Scientist: An isoleucine sits among acidic residues in a loop of our target, the G-type lysozyme inhibitor from Lysobacter.

The target sequence is: MPRFLRWLALGLALAGAAATAEDRKTVQAVQFAKGASASSVSGRVHGYDTASYTLGAKAGQTMEVRLTGSANAYFNVIAPGQDFAMEDAIERTEWSGELPADGSYRIEVFQPRAQARRGETAQYTIHFRID

The binder, a nanobody, starts as: QVQLVESGGGSVQAGGSLRLSCAASGTIDSFAMLGWFRQAPGKEREGVAALYERQDSAYYADSVKGRFTVSLDNAKNTVYLQMNSLKPEDTALYYCAAASRRRSTSSGRISTDYWGQGTQVTVSA

Computed backbone of the complex, before any changes:
């Protein structure tokens, strides 16, 4: 079997197994088009799932994050190297802030525990801007 | 207006336990975050453990996971930090903190408006 095909098959199997066995935790990098400073991604979280988005940025830039399309989706913003959400970016539906560090920021989308316990699905669009 | 007052700090040998308490003078059931931070000499303040309003579980720094437990007693307006298996590197001034959420439907911005004055924990080798 070609090395390329073996890697693809292994990656798909691992991703599929994780998604079906336990609460699904997805991570995807956000890419801006060349010259653009904003991007939007549609997504969904079911139950206790989380969807994380990573963005590279530099200290002193301003990041804006906003959810639309669901009343039940919220996010945390976690700075590079930190375990906790930034103080003013805990469980938000919109946030804007000056970035304290260089590196990869993680925006983690979830739904509140009541909706998660009932097995609901929040379908949203998340909007990013970095200036 | 809320005031936070920590107690329960002290000196213990490595491997020992302490339980910190943080009494609030107001209602804390509407806070977006209730938690513990610490600052060791010559280091920046770091988060230790937090309870967030909307999520099912507490958050912990990697360095304390499995050893520390944060909890809330709404009836007593008190946040606790149970610290087990203490290590010399846990030596620090420990602060209770609360972040309030602006009212209502917009999920409002939160801010950590309330800090205690801190309680010292010293762990001897």
């Amino acid at each position: 079997m070609p090395r390329f095909l073996r890697w693809l098959a292994l990656g798909l199997a691992l991703a599929g197994a994780a998604a079906t066995a336990e609460d699904r935790k997805t991570v995807q990098a956000v890419q801006f088009a060349k010259g653009a400073s904003a991007s939007s991604v549609s997504g969904r979280v079911h139950g206790y799932d989380t969807a994380s988005y990573t963005l590279g940025a530099k200290a002193g830039q301003t990041m804006e994050v906003r959810l639309t399309g669901s009343a039940n989706a919220y996010f945390n913003v976690i700075a590079p190297g930190q375990d906790f959400a930034m103080e003013d970016a805990i469980e938000r539906t919109e946030w804007s802030g000056e970035l304290p560090a260089d590196g990869s920021y993680r925006i983690e989308v979830f739904q509140p525990r009541a909706q998660a316990r009932r097995g609901e699905t929040a379908q949203y669009t998340i909007h990013f801007r970095i200036d | 207006q809320v005031q936070l007052v920590e107690s329960g700090g002290g000196s213990v040998q490595a491997g020992g336990s302490l339980r910190l308490s943080c009494a609030a003078s107001g209602t804390i059931d509407s806070f977006a975050m209730l938690g513990w931070f610490r600052q060791a000499p010559g280091k920046e303040r770091e988060g230790v453990a937090a309870l967030y309003e909307r999520q099912d579980s507490a958050y912990y720094a990697d360095s304390v996971k499995g050893r520390f437990t944060v909890s809330l007693d709404n009836a007593k307006n008190t946040v606790y930090l149970q610290m087990n298996s203490l290590k010399p590197e846990d030596t620090a001034l420990y602060y209770c903190a609360a972040a309030s959420r602006r009212r209502s439907t917009s999920s409002g911005r939160i801010s950590t408006d309330y800090w205690g004055q801190g309680t010292q924990v010293t762990v001897s080798a």

Numbering runs sequentially along each chain, not by an antibody scheme. How do they meet?

Colleague: The structures and binding effects we discuss are all predictions rather than measurements. That isoleucine, Ile90, lies against binder Tyr52 in CDR2 and Ile110 in CDR3. Target Glu91 forms a salt bridge with binder Arg101 and hydrogen bonds to the backbone of binder Arg54, but also has the binder's negative Glu53 nearby.

Scientist: What do M33F in CDR1 and Q55Y in CDR2 do?

Colleague: The pair is disfavored by the calculation. Binder Met33 has no lasting contact, and Gln55 only grazes target Asn76 and Glu108. With both aromatic, no reliable binding pose emerges, so crowding is only a guess.

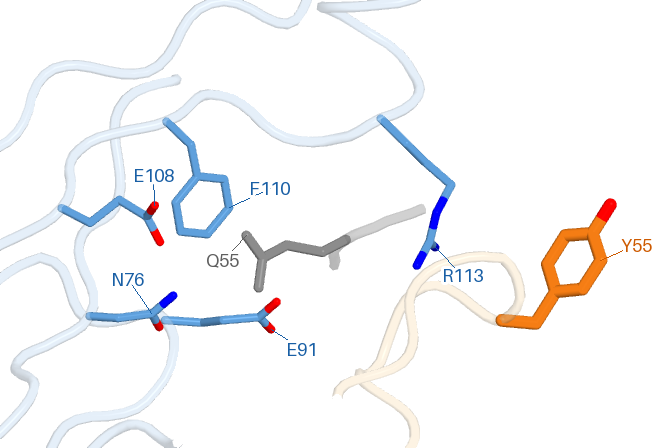
Q55Y overlaid on the earlier pose near target Asn76 and Glu108, with the old side chain gray, the new one orange and target residues blue. Throughout, dashed lines are the polar contacts of just the one model drawn; the description keeps to bonds found in a majority of the models.

Scientist: And Y52N with E53Q, both in CDR2?

Colleague: The calculation disfavors them. They remove a negative charge beside target Glu91, but also the ring resting on target Ile90. That loss may outweigh the relief, though the variant cannot be placed with confidence.

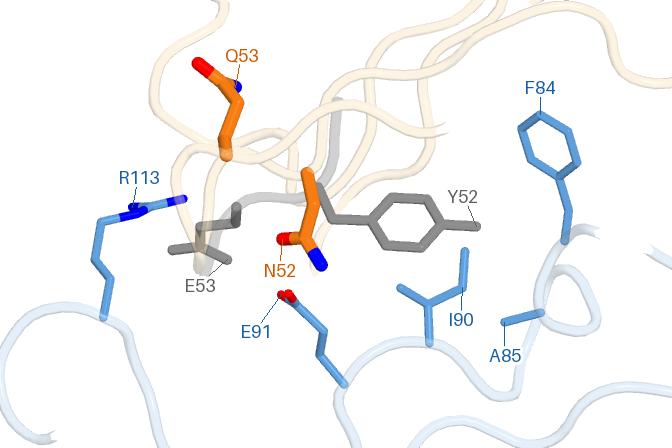
Y52N and E53Q overlaid on the earlier pose near target Ile90 and Glu91.

Scientist: What about Y52V and Q55H, plus S107Y and R109E in CDR3?

Colleague: This step is disfavored too, and its pose is uncertain. Of the four original residues, only Tyr52 makes a substantial contact. Valine is hydrophobic but may be too short to cover target Ile90.

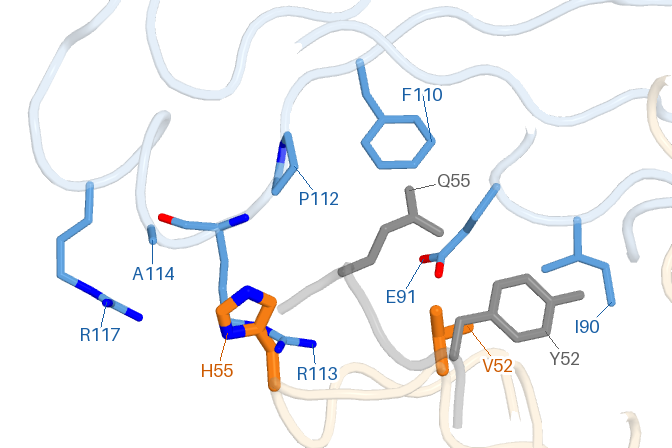
Y52V and Q55H overlaid on the earlier pose near target Ile90 and Phe110.

Scientist: How do Y52R, R54D and R101D fare?

Colleague: They are disfavored, with no dependable pose. Both binder arginines that engage target Glu91 become acids, which could repel it, while a charge replaces the ring beside target Ile90.

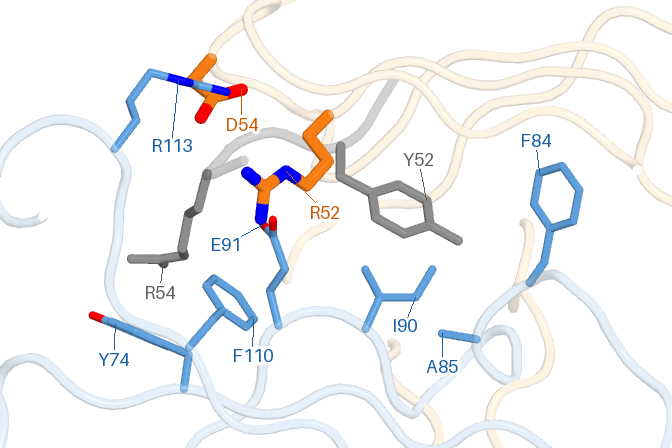
Y52R and R54D overlaid on the earlier pose near target Ile90 and Glu91.

Scientist: And E53S, with R102P and I110T in CDR3?

Colleague: The calculation disfavors these, so the starting design remains the current lead. Serine removes the charge near target Glu91, but threonine offers target Ile90 less hydrophobic surface, and proline may distort CDR3. There is no trustworthy pose to check this against.

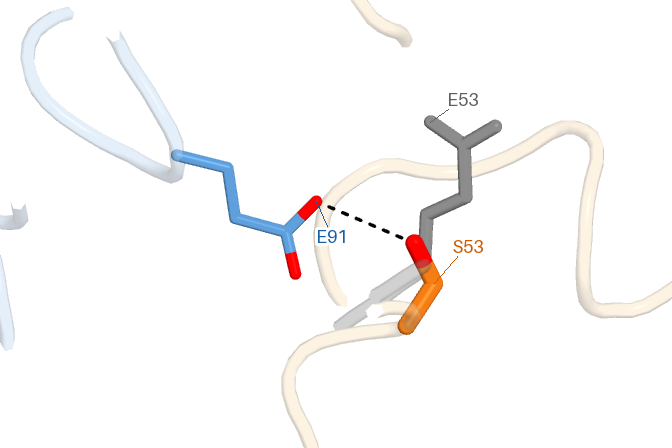
E53S beside target Glu91.

Scientist: What happens with E53L and Q55N in CDR2, and G108R and D113M in CDR3?

Colleague: This step is favored by the calculation and becomes the current lead. Binder Leu53 keeps the backbone hydrogen bond to target Arg113 without holding a negative charge near Glu91. Binder Asn55 rests on target Phe110 and Met113 reaches target Glu87, while Arg108 finds no stable partner. The pose shifts, and binder Tyr52 gains a hydrogen bond to the backbone of target Ala85. Shedding two acids plausibly suits this acidic site, but no edit is isolated.

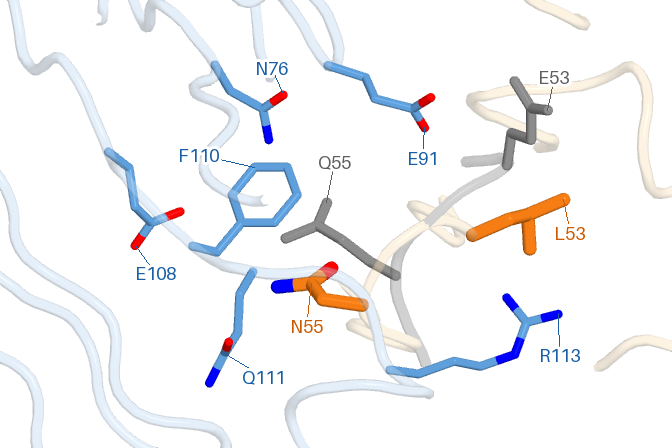
E53L and Q55N near target Glu91, Phe110 and Arg113.

Scientist: From there, what of N55Q, with A99E and S106Q in CDR3?

Colleague: The calculation strongly favors them, and all three pass into the current lead. The restored Gln55, one carbon longer than asparagine, still touches target Phe110 and now hydrogen bonds to target Asn76 and, through its backbone, Glu91. Binder Glu99 bonds to the backbone of target Asp88 despite their like charges, while Gln106 merely brushes target Glu94. Binder Arg54 leaves target Phe110 and bonds to Tyr74. The richer hydrogen bonding may explain the gain.

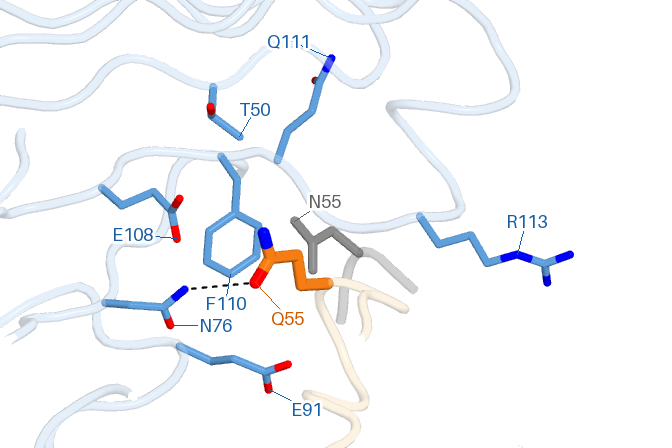
N55Q among target Asn76, Glu91 and Phe110.

Scientist: What do R54L and E99V change?

Colleague: The calculation has no real preference, so the current lead stays. Like arginine, binder Leu54 lies against target Tyr74, Glu91 and Pro112 and makes the same backbone bonds, though it cannot bond to Tyr74. Val99 trades the bond with target Asp88 for contact with Glu87 and Ile90, and binder Arg102 loses its salt bridge to Asp88. New packing may offset the polar losses.

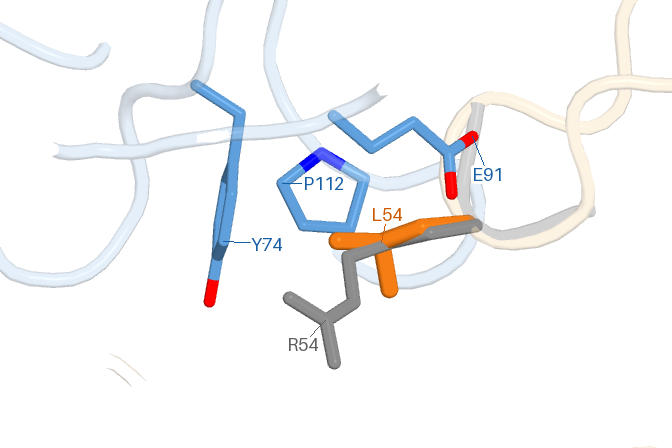
R54L against target Tyr74, Glu91 and Pro112.

Scientist: How about A32S in CDR1, Y52S and D56M in CDR2, and M113I?

Colleague: They are strongly disfavored, leaving no credible pose. In the current lead, Ala32 and Tyr52 cover target Ile90, Asp56 pairs with target Arg113, and Met113 touches target Glu87. Serines probably cover Ile90 poorly, and methionine cannot form the salt bridge.

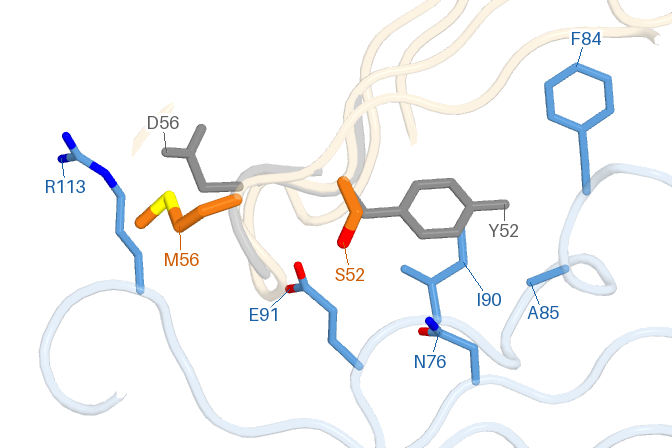
Y52S and D56M overlaid on the earlier pose near target Ile90 and Arg113.

Scientist: And E99D with R102F, within CDR3?

Colleague: The calculation disfavors that pair by a wide margin. The shorter Asp99 leaves the backbone of target Asp88 and pairs with target Arg92. Binder Phe102 still touches Arg92 but cannot replace arginine's salt bridge to Asp88. Binder Arg101 also loses its bridge to target Glu91, and Arg54 its bond to target Tyr74, suggesting a wider disturbance.

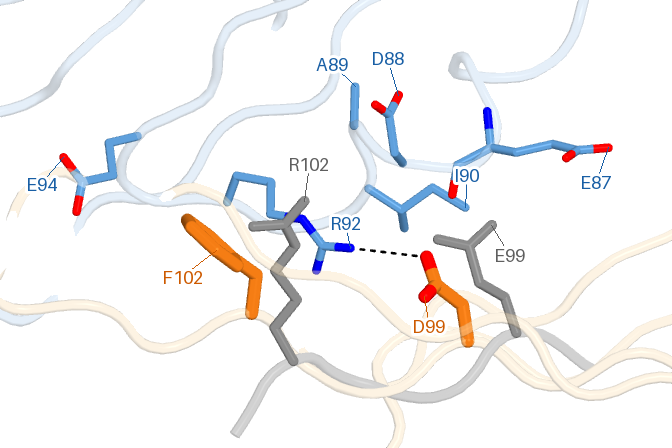
E99D and R102F near target Asp88 and Arg92.

Scientist: What comes of D56K, E99I and S107K?

Colleague: This step is heavily disfavored, and the binder has no settled placement. Lys56 would turn an attraction to target Arg113 into repulsion, a plausible cause. Ile99 gives up the bond to target Asp88, though the valine variant tolerates that, and binder Ser107 has no regular contact to lose.

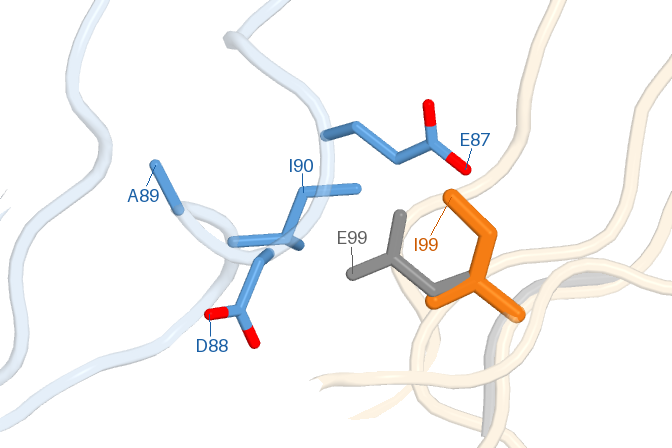
E99I overlaid on the earlier pose near target Asp88 and Ile90.

Scientist: What about Y52W and Y59F in CDR2?

Colleague: Together they are strongly disfavored by the calculation. Binder Tyr52 fits against target Asn76, Ala85 and Ile90, while Tyr59 rests on target Phe84 and hydrogen bonds to Asn76 and Glu108. Both replacements are aromatic, yet no reliable pose results. The missing hydroxyls or tryptophan's bulk could be responsible.

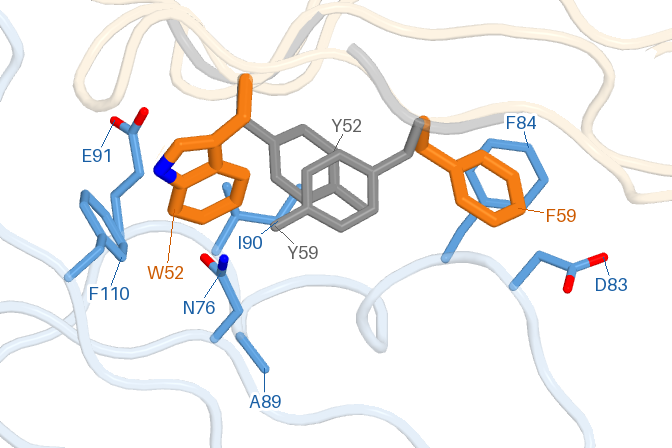
Y52W and Y59F overlaid on the earlier pose near target Asn76, Phe84 and Ile90.

Scientist: And R101K, T105F, I110G and M113P, all in CDR3?

Colleague: The set is disfavored. Lys101 keeps the charge but not the salt bridge to target Glu91, perhaps for lack of arginine's reach and forked tip. Binder Phe105 and Gly110 lose only marginal contacts, and Pro113 still meets target Glu87. Farther away, binder Ala32 comes off target Ile90.

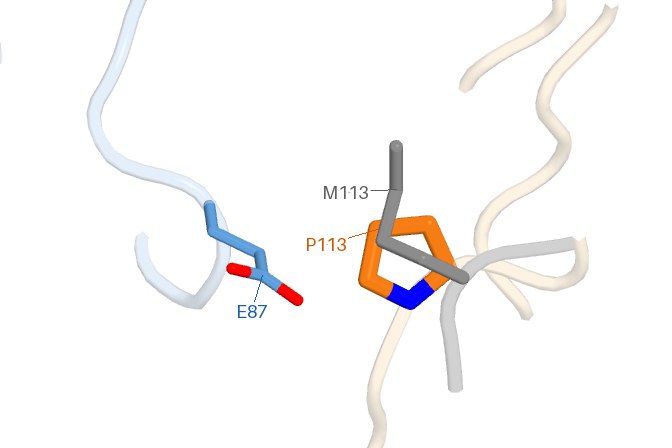
M113P beside target Glu87.

Scientist: Suppose R54L and E99V return, with Q106G and I110K?

Colleague: They are neither favored nor disfavored, and the current lead stands. Binder Leu54 again preserves the packing and backbone bonds. Val99 touches target Ile90, Gly106 skims target Glu94, and Lys110 lies against target Asp88, which loses its bridge to binder Arg102. The exchanges seem to cancel.

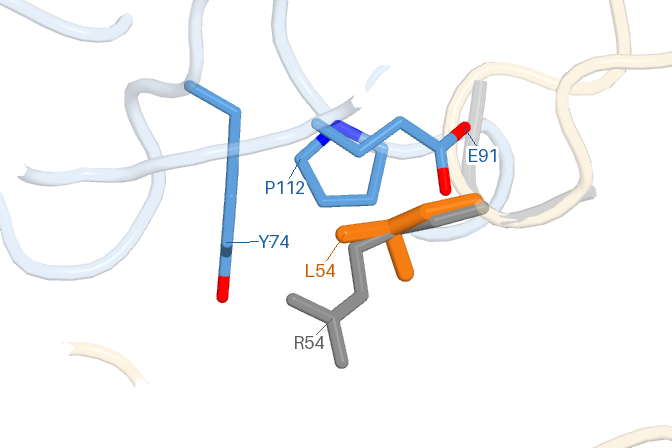
R54L beside target Tyr74, Glu91 and Pro112.

Scientist: How do R101N and S111K in CDR3 compare?

Colleague: The calculation disfavors them. The short, neutral Asn101 loses the salt bridge to target Glu91, and Lys111 loses serine's hydrogen bonds to target Asp88. Binder Arg102 lets go as well. A new bridge from binder Glu99 to target Arg92 apparently cannot compensate.

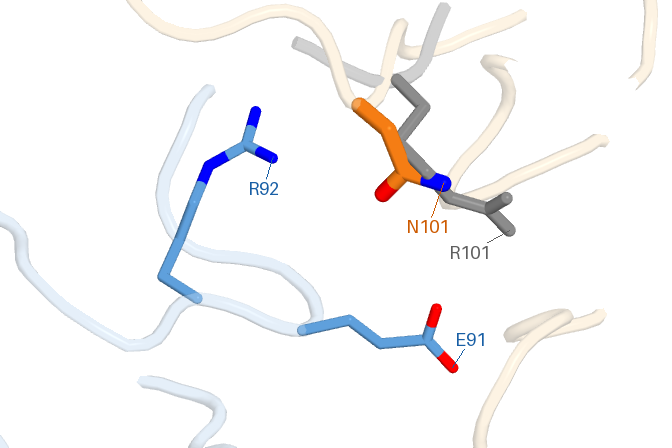
R101N near target Glu91 and Arg92.

Scientist: What about A32L, Y52W and R54S?

Colleague: That combination is sharply disfavored, without a convincing pose. Ser54 offers little surface to target Tyr74 and Pro112, while Leu32 and Trp52 may crowd target Ile90. Their effects cannot be separated.

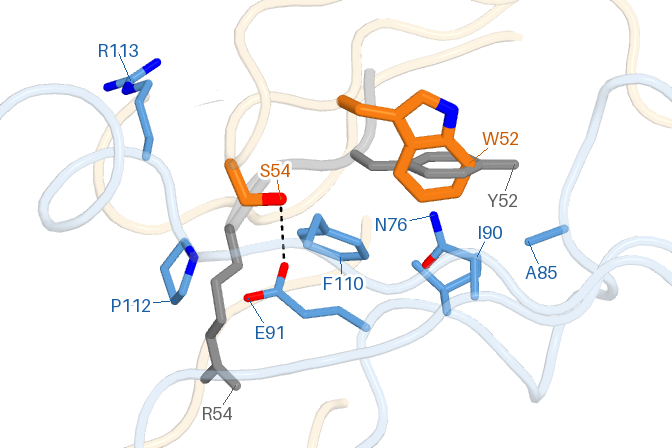
Y52W and R54S near target Ile90, Glu91 and Pro112.

Scientist: And A32I with R54L?

Colleague: This pair is favored by the calculation and joins the current lead. Ile32 brings a larger hydrophobic side chain to target Ile90, and Leu54 keeps its packing and backbone bonds. Binder Arg101 swaps its salt bridge for hydrogen bonds to the backbone of target Ile90 and Glu91. Binder Glu99 leaves target Asp88, losing both a bond and a like-charge contact. Since the other R54L variants come out level, A32I may drive the gain, but it never appears alone.

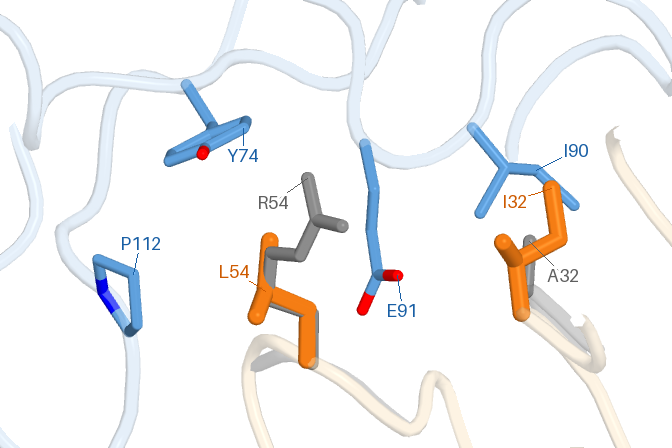
A32I and R54L near target Tyr74, Ile90 and Pro112.

Scientist: Which design is best overall?

Colleague: That one, which is strongly favored over the start and has a confidently predicted interface. It carries A32I, E53L, R54L, A99E, S106Q, G108R and D113M.

Its sequence is: QVQLVESGGGSVQAGGSLRLSCAASGTIDSFIMLGWFRQAPGKEREGVAALYLLQDSAYYADSVKGRFTVSLDNAKNTVYLQMNSLKPEDTALYYCAAESRRRSTQSRRISTMYWGQGTQVTVSA

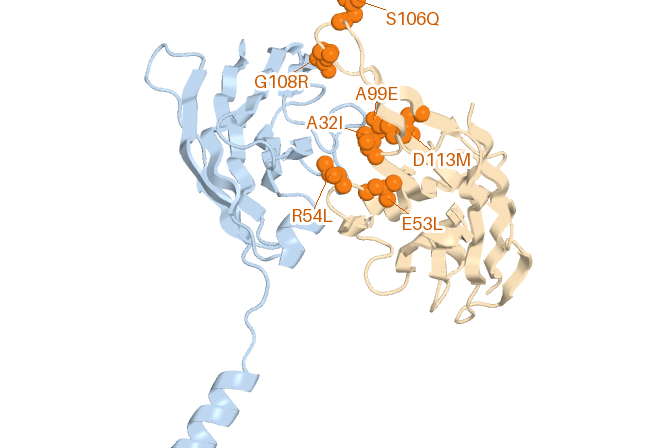
The final complex, with the target pale blue, the binder pale orange and side chains that differ from the start as orange spheres.

Scientist: So what does this target want from a binder?

Colleague: The predictions favor hydrophobic cover for target Ile90, here from binder Ile32, Met33 and Tyr52. CDR2 carries much of the interface, with the backbone of binder positions 53 to 55 bonding to target Glu91. The preferred design has uncharged leucine at 53, and either leucine or arginine at 54 can lie against target Tyr74 and Pro112. Binder Gln55 and Tyr59 hydrogen bond to target Asn76 while resting on Phe110 and Phe84 respectively, and binder Asp56 supplies the acid for target Arg113. In CDR3, Arg101 holds the target's loop backbone, while Glu99 and Met113 touch target Glu87.

The calculation disfavors every variant that replaces binder Tyr52, Asp56, Tyr59 or Arg101, even with a similar side chain, and those that put aspartate or serine at 54. Acids beside target Glu91 look best avoided. Because the edits come in groups, each of these preferences is an inference about predicted binding.